Designing a minibinder against a Burkholderia multivorans porin

The target is a porin from Burkholderia multivorans, or the portion of it given here: MEGSGGLATSYERNYGGTSGTFGGLTSPKLTDSRFSLGGYFKLSKAKVGVGWIRRDDEGLATPKSNLLWVTGTVPVTPFLHVDGMVAQLKYDHSRNKALVLVLRGEYLLSKRTLVYVTAERIHNYGNLALAATTITAVPTPPAGSSQLSVITGIRHTF

The site is a beta strand at the end of this chain, together with the loop leading into it. The starting design is a 66-residue minibinder: DDDKYEVEIKIIIQIYGDGTRVIIFIIIIKDKDDKVVDKFIFMLKRKGDKAEVYFYHNGKLIIYRN

Modelled complex:
């Protein structure tokens, strides 16, 4: 049964006025802590992953949050891999949440060349404005709004 | 074979709920140690009559036009 699944947990705590915490912490007496729990389960060639991060951020009216996700990856053939993810970020005691859906296909044209297509949809609720995470210069959607991102590409090793 | 490089070229099309449309072209070159050697990003952002063009090289904005 070793190798058919795994489980991991971690905890970290960051203080205001130090490196390692972004945004809202304006005093070294304020903290941003995260508890993480993740696992995976193998079914023959397929892999299913789950995860949970609980964040307790004491910064500037930032509510506590939970991030939950499920992922899957299937090597449909030796040359075709399909991946998916569903994730939800929800802040306590508010309507602020986001739902993220990803579907990706990868096809190996050769040992040195692959092509892929990814579709990602984000549904923001309340005051959240998360964007599809591809580059830092990408505009954010309006608060409470959705975004569709379609990516296609080719990767080649010379 | 010690000088192998990986080139990735990708196109990203994004549709926002407020009518904003974005097209991004990215070229990434990595060496054999998976280290980014060069990265180029061209972005066209469009909403209504407004259009903006961005060009980045290795994270630095080189060209902006509206």
């Amino acid at each position: 049964m070793e190798g058919s699944g795994g489980l991991a947990t971690s905890y970290e705590r960051n203080y205001g006025g130090t490196s390692g915490t972004f945004g809202g912490l304006t005093s070294p007496k304020l903290t941003d802590s995260r508890f993480s729990l993740g696992g995976y389960f193998k079914l023959s060639k397929a892999k299913v992953g789950v995860g949970w991060i609980r964040r307790d951020d004491e910064g500037l009216a930032t509510p506590k949050s939970n991030l939950l996700w499920v992922t899957g990856t299937v090597p449909v053939t030796p040359f075709l891999h399909v991946d998916g993810m569903v994730a939800q970020l929800k802040y306590d005691h508010s309507r602020n949440k986001a739902l993220v859906l990803v579907l990706r296909g990868e096809y190996l044209l050769s040992k040195r060349t692959l092509v892929y297509v990814t579709a990602e949809r984000i549904h923001n609720y309340g005051n959240l404005a998360l964007a599809a995470t591809t580059i830092t210069a990408v505009p954010t959607p309006p608060a409470g709004s959705s975004q569709l991102s379609v990516i296609t590409g080719i990767r080649h090793t010379f | 074979d010690d000088d192998k490089y990986e080139v990735e070229i990708k196109i990203i099309i994004q549709i926002y709920g407020d009518g904003t449309r974005v097209i991004i072209f990215i070229i990434i070159i990595k060496d054999k140690d998976d280290k980014v050697v060069d990265k180029f990003i061209f972005m066209l952002k469009r909403k209504g009559d407004k259009a903006e063009v961005y060009f980045y090289h290795n994270g630095k904005l080189i060209i902006y036009r509206n």

The binder's first strand lies alongside the target's S146 to F158, joined by backbone hydrogen bonds. At one end, binder E8 meets the target's Y116 and R155. At the other, binder Y16 rests on the target's proline-rich loop around P139.

All structures and binding outcomes here come from computer predictions rather than measurements. Each candidate is made from the running best and compared with it, and substitutions always refer to the binder.

1. Is the G17E variant predicted to be a better binder than the starting design? Yes, and it becomes the running best. Binder G17, in the loop after the first strand, offers only a backbone hydrogen bond to the target's S146. Glutamate rests against the target's S145 and S146 and hydrogen-bonds to both the backbone and side chain of S146. That polar fit may explain the gain, even though binder Y16 loses touch with the target's T140.

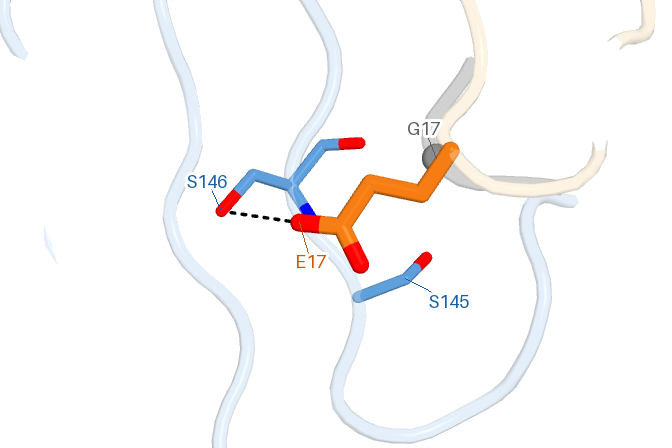
G17E beside the target's S145 and S146, with the old side chain in gray, the new one in orange and target residues in blue. Here and below, any dashes link polar atoms that lie close in one sampled model; the text follows the consensus of the predictions, so the two can differ.

2. Is Q14E/E17D deleterious to predicted binding? No, it is neutral, and the running best stays. On the first strand, glutamate at 14 keeps the glutamine's contact with the target's S149 and adds hydrogen bonds to its T133, Q147 and S149. The shorter aspartate at 17 still bonds to the backbone of target S146, but no longer to its side chain. The two effects may cancel, or both may be small.

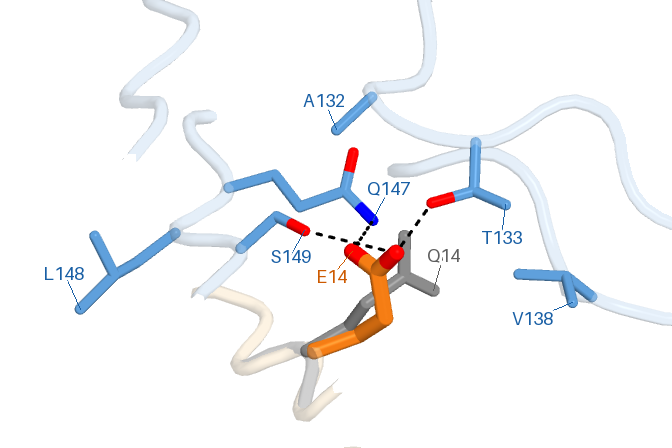
Q14E with the target's T133, V138, Q147 and S149.

3. Is predicted binding lower or higher after I13V/D18E? Neither; it is essentially the same, so the pair is not kept. Binder position 13 pairs with the target's V150 through its backbone, which valine does just as isoleucine did. In the binder's loop, either acidic residue at 18 leans on the target's P142.

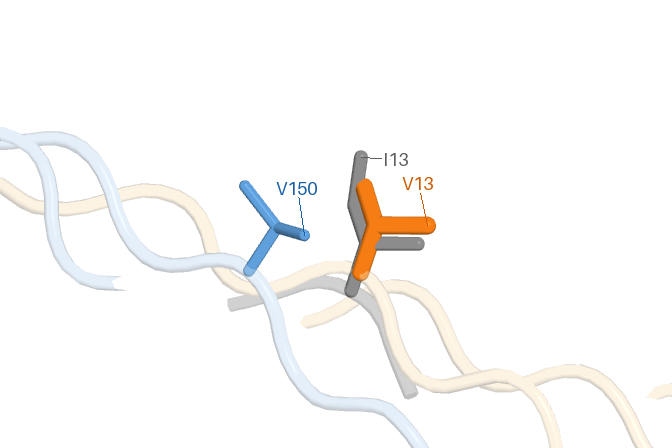
I13V opposite the target's V150.

4. Would D3N/E6Q count as an affinity-maturing change? No, predicted affinity stays flat, and neither substitution carries forward. Binder loop position 3 has no lasting contact with the target before or after, while Q6 lies against the target's R155 as E6 did. These two negative charges appear dispensable in this design.

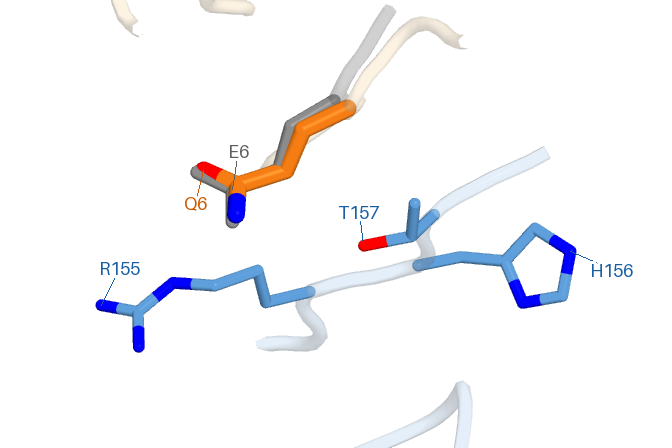
E6Q near the target's R155, H156 and T157.

5. Is it true that with K4Y the design no longer binds as well as the running best? No, it is predicted to bind just as well, and K4 stays. At the start of the binder's first strand, lysine only grazes the target's F158, whereas tyrosine settles against its T157. The added contact brings no evident benefit.

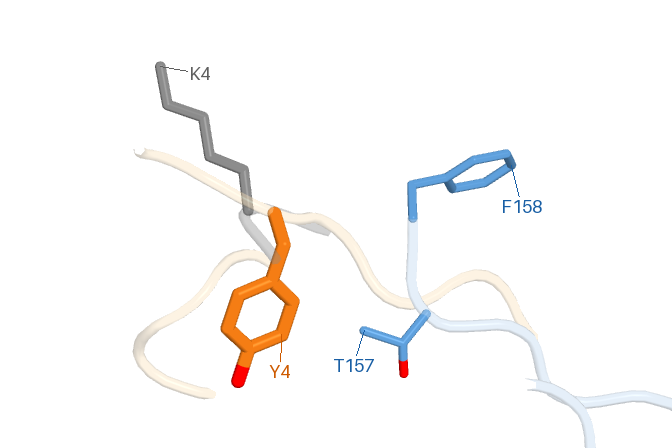
K4Y beside the target's T157 and F158.

6. What does I15L do to complex formation? It is predicted to leave it unaffected, so the running best stands. Both residues form a backbone hydrogen bond with the target's L148 and nestle against it. Moving the branch point of this hydrophobic side chain seems to matter little.

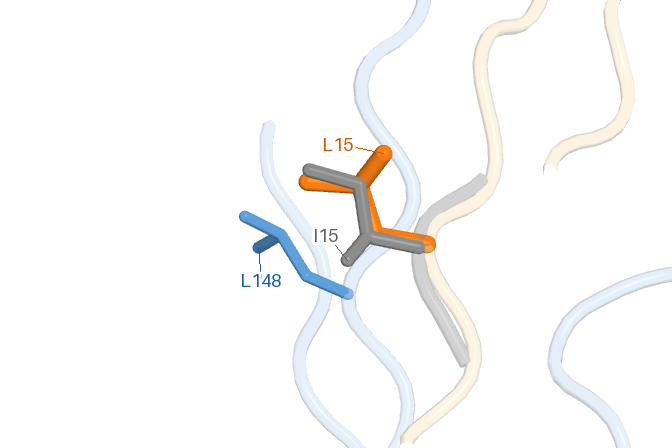
I15L next to the target's L148.

7. Is the I11A variant predicted to be the better binder? No, it is comparable and is set aside. Binder position 11 holds the target's T152 through a backbone hydrogen bond, which survives when the side chain shrinks to a methyl group. The bulk of isoleucine apparently adds little to the interface here.

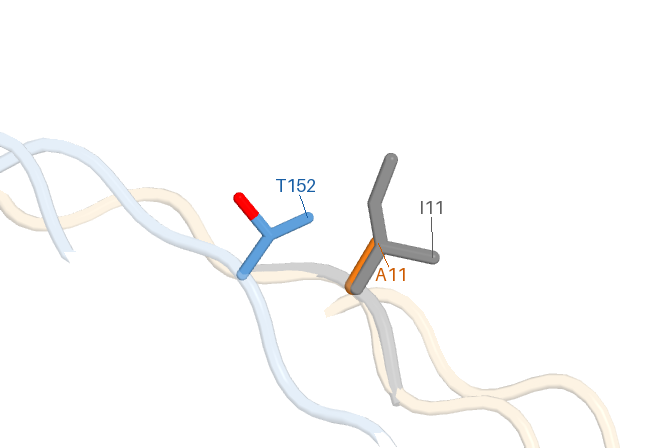
I11A opposite the target's T152.

8. Is E6S expected to harm binding? No, it is neutral, and E6 remains. Glutamate lies against the target's R155, while serine touches its T157 instead. Elsewhere, binder D34 forms a salt bridge with R155, and binder K30 brings a positive charge close to the same arginine. As with E6Q, glutamate at 6 looks replaceable.

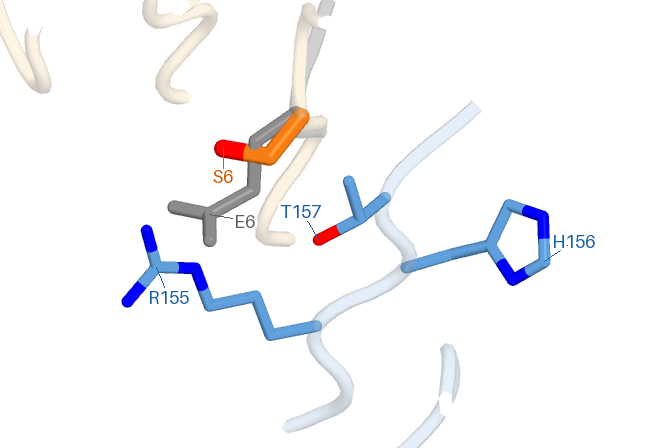
E6S with the target's R155, H156 and T157.

9. Does modelled binding fall or rise with I24A? Neither, so the running best is unchanged. From the binder's second strand, I24 reaches the target's loop residue I135, which alanine only brushes. Binder Y56 meanwhile picks up a contact with the target's T136. This may compensate, or the lost contact may simply be minor.

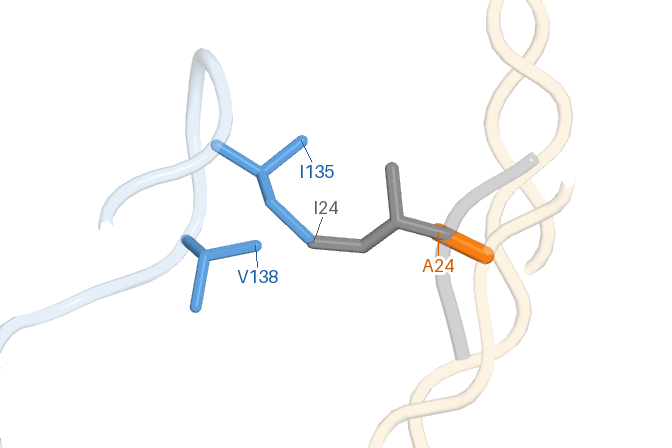
I24A near the target's I135 and V138.

10. Would V7E/E8L mature the binder's affinity? No, it sharply erodes predicted affinity and is dropped. Glutamate at 7 keeps valine's backbone bond to the target's H156 and its contact with target F158. Leucine at 8 still touches the target's R155, but loses the salt bridge to it, along with the hydrogen bond and packing to target Y116. Those losses are the likelier cause, though placing a charge beside the hydrophobic F158 could also cost something.

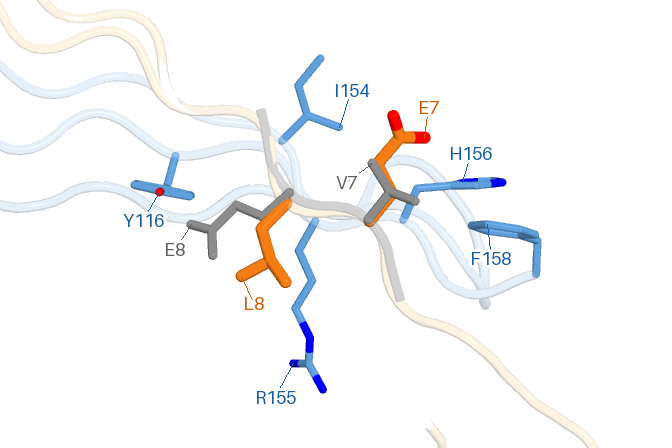
V7E/E8L with the target's Y116, R155, H156 and F158.

11. Is it true that E8R/Y16S binds less well than the running best? Yes, predicted binding is weaker, and the pair is discarded. Arginine at 8 puts a positive charge beside the target's R155, where there was a salt bridge, and loses target Y116. Serine at 16 keeps a hydrogen bond to the target's Q147, but gives up tyrosine's packing against its P139, P141 and Q147 and the bond to the P139 backbone. Either substitution could account for the decline.

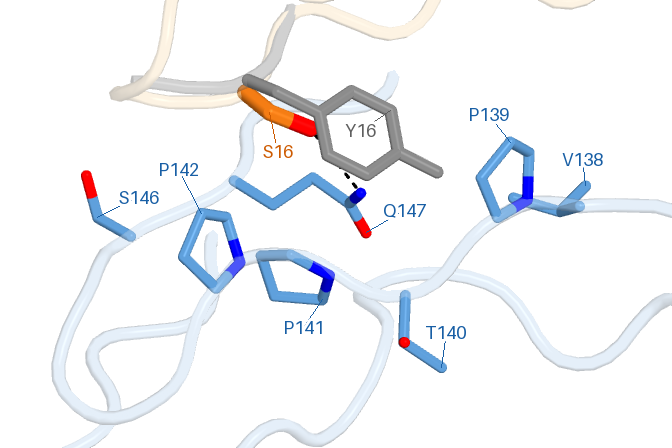
Y16S beside the target's P139, P141 and Q147.

12. How should E8L/Y16W affect complex formation? It is predicted to disfavour it, so the running best holds. Leucine at 8 again forfeits the polar links to the target's Y116 and R155. Tryptophan covers more of the target's loop, from P139 to P142, but lacks tyrosine's hydrogen bonds to P139 and Q147, and binder V22 loses its contact with P139. Whatever the larger ring contributes, it does not appear to offset these losses.

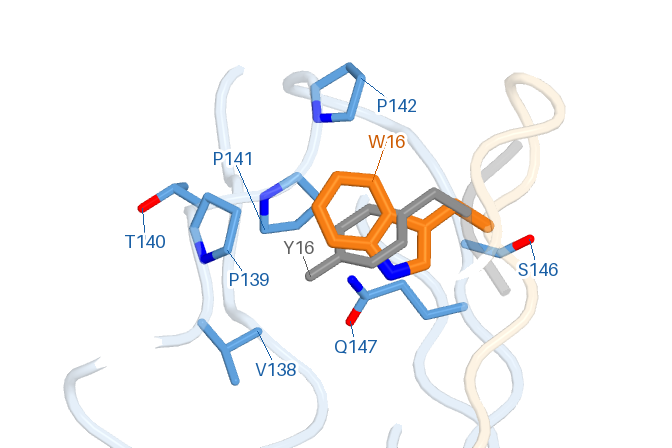
Y16W against the target's V138 to P142 and Q147.

13. Is V7L/Q14L predicted to make the better binder? Yes, and both substitutions join G17E in the running best. Glutamine at 14 touches only the target's S149, whereas leucine also reaches T133 and V138 in the target's loop. Leucine at 7 keeps the backbone bond to target H156 but leaves target F158, which binder K4 and Y5 now engage. Hydrophobic packing at 14 is a plausible source of the gain, though neither substitution is tested alone.

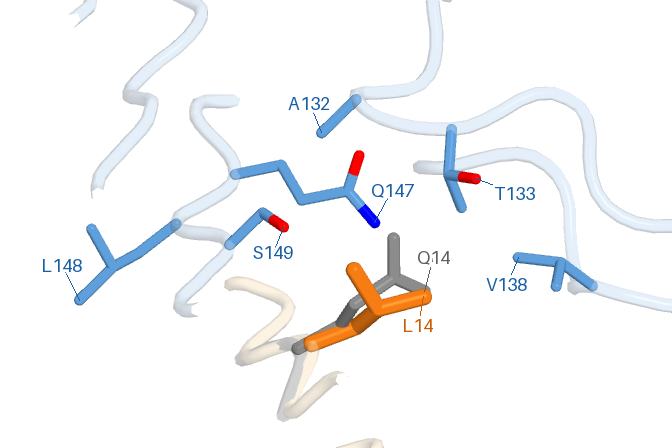
Q14L among the target's T133, V138, Q147 and S149.

14. Is I15L deleterious in this new background? No, it is again predicted to be neutral, and I15 stays. The backbone bond and packing with the target's L148 both persist. Matching outcomes in two backgrounds suggest that the position accepts either side chain.

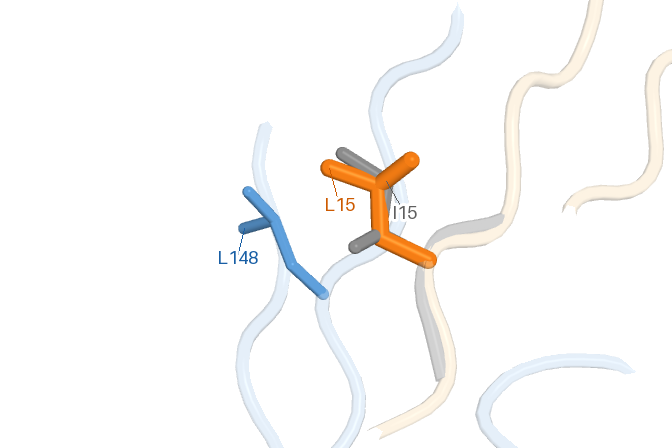
I15L alongside the target's L148.

15. Is computed binding lower or higher after E6N/E8K? Much lower, and the candidate is rejected. Asparagine at 6 stays against the target's R155 and hydrogen-bonds to its T157. Lysine at 8 also touches R155, but cannot form the salt bridge and loses target Y116 altogether. Since other substitutions at 6 are tolerated, the charge reversal at 8 is the stronger suspect. New contacts elsewhere, including a bond from binder K45 to the backbone of target A137, do not rescue it.

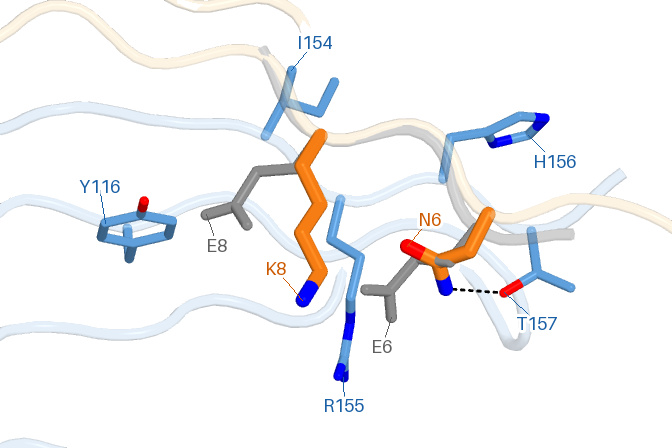
E6N/E8K with the target's Y116, R155 and T157.

16. Would I12E be considered affinity-maturing? No, modelled affinity is level, so I12 is retained. Glutamate at this first-strand position keeps the contact with the target's I151 and adds hydrogen bonds to its T133 and S149. The cost of stripping water from a charged group may cancel what those bonds offer.

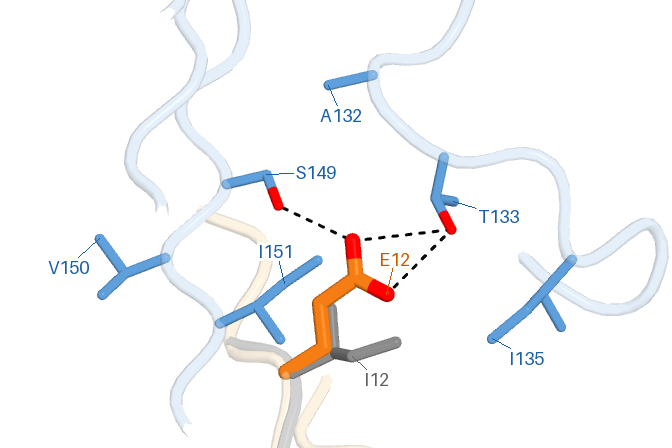
I12E near the target's T133, S149 and I151.

17. Is it true that I24L leaves the binder weaker than the running best? No, it is expected to bind equally well, though it is not adopted. Leucine trades the target's I135 for its V138, and binder I26 takes up the contact with I135. The hydrophobic packing against the target's loop seems simply to be redistributed.

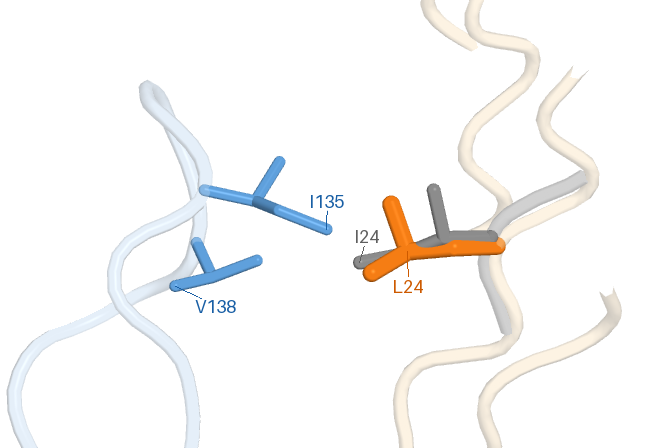
I24L beside the target's I135 and V138.

18. What is the predicted effect of D3P/E17G on complex formation? Essentially none, and the running best stays. In this background, binder D3 forms a salt bridge with the target's R112 and a hydrogen bond with its T157. Proline loses these but lies against both residues and target F158. Glycine at 17 goes back to just a backbone bond with target S146. Given the earlier gain from G17E, proline may be compensating, or E17 may matter less now; the contacts do not settle which.

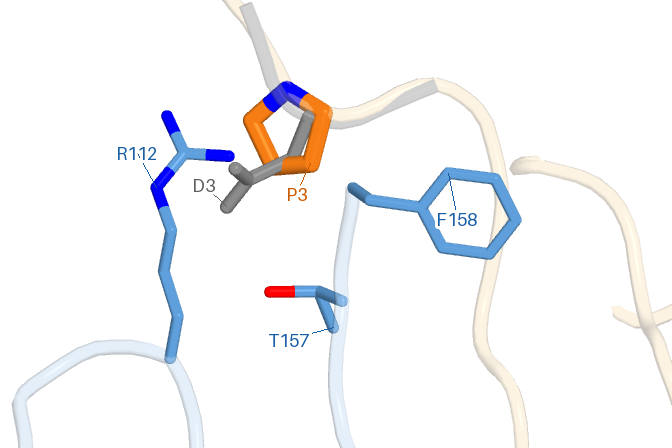
D3P with the target's R112, T157 and F158.

19. Is the D1P/I11S variant predicted to bind better? No, it is comparable and is not carried forward. The binder's first residue only skims the target's R112 in either form. Serine at 11 keeps the backbone pairing with target T152 and adds another hydrogen bond to it, while binder E17 loses its bond to the side chain of target S146. As with alanine, a small residue at 11 seems sufficient.

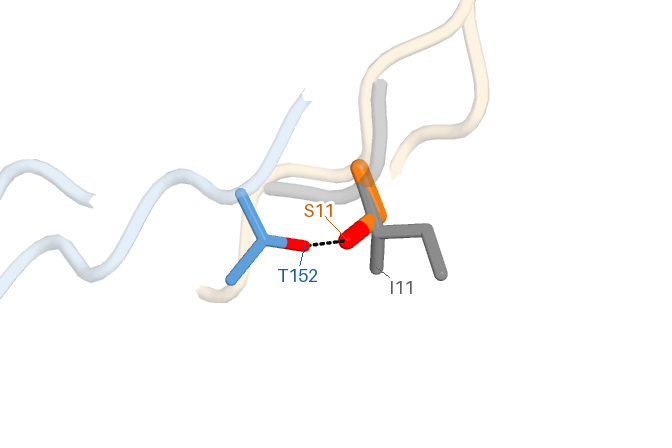
I11S opposite the target's T152.

The best design overall is candidate 13, which carries V7L/Q14L/G17E. It is predicted to bind better than the starting design, and its interface is modelled with confidence.

Its sequence is: DDDKYELEIKIIILIYEDGTRVIIFIIIIKDKDDKVVDKFIFMLKRKGDKAEVYFYHNGKLIIYRN

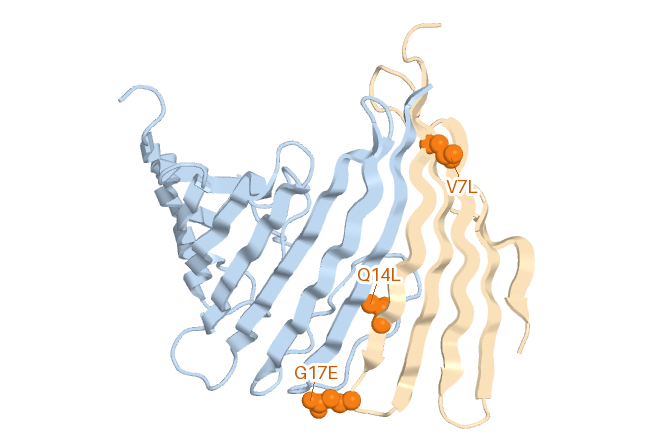
The final complex, with the target in pale blue, the binder in pale orange and the side chains of V7L/Q14L/G17E as orange spheres.

So what does this target want from a binder? The predictions favour a strand that pairs with the target's last strand along its length, here through binder positions 4, 5, 7, 9, 11, 13 and 15. Because these bonds come from the backbone, several of the side chains have some freedom: alanine or serine serves at 11, valine at 13 and leucine at 15.

The clearest side-chain preference is for glutamate at binder position 8, facing the target's Y116 and R155. Every candidate with leucine, arginine or lysine there is predicted to bind worse, although each also carries a second substitution. Tyrosine is the safest choice at 16, where it combines packing against the target's prolines with hydrogen bonding, but its replacements are only seen alongside the loss of E8.

The predicted gains come with leucines at 7 and 14, introduced together, the latter reaching the target's T133 and V138, and with glutamate at 17 beside the target's S145 and S146, a benefit that may depend on context. Binder positions 6 and 24 are forgiving, and extra hydrogen bonds from 11, 12 or 14 bring no evident advantage. Above all, the predictions argue against a hydrophobic or positively charged residue at position 8.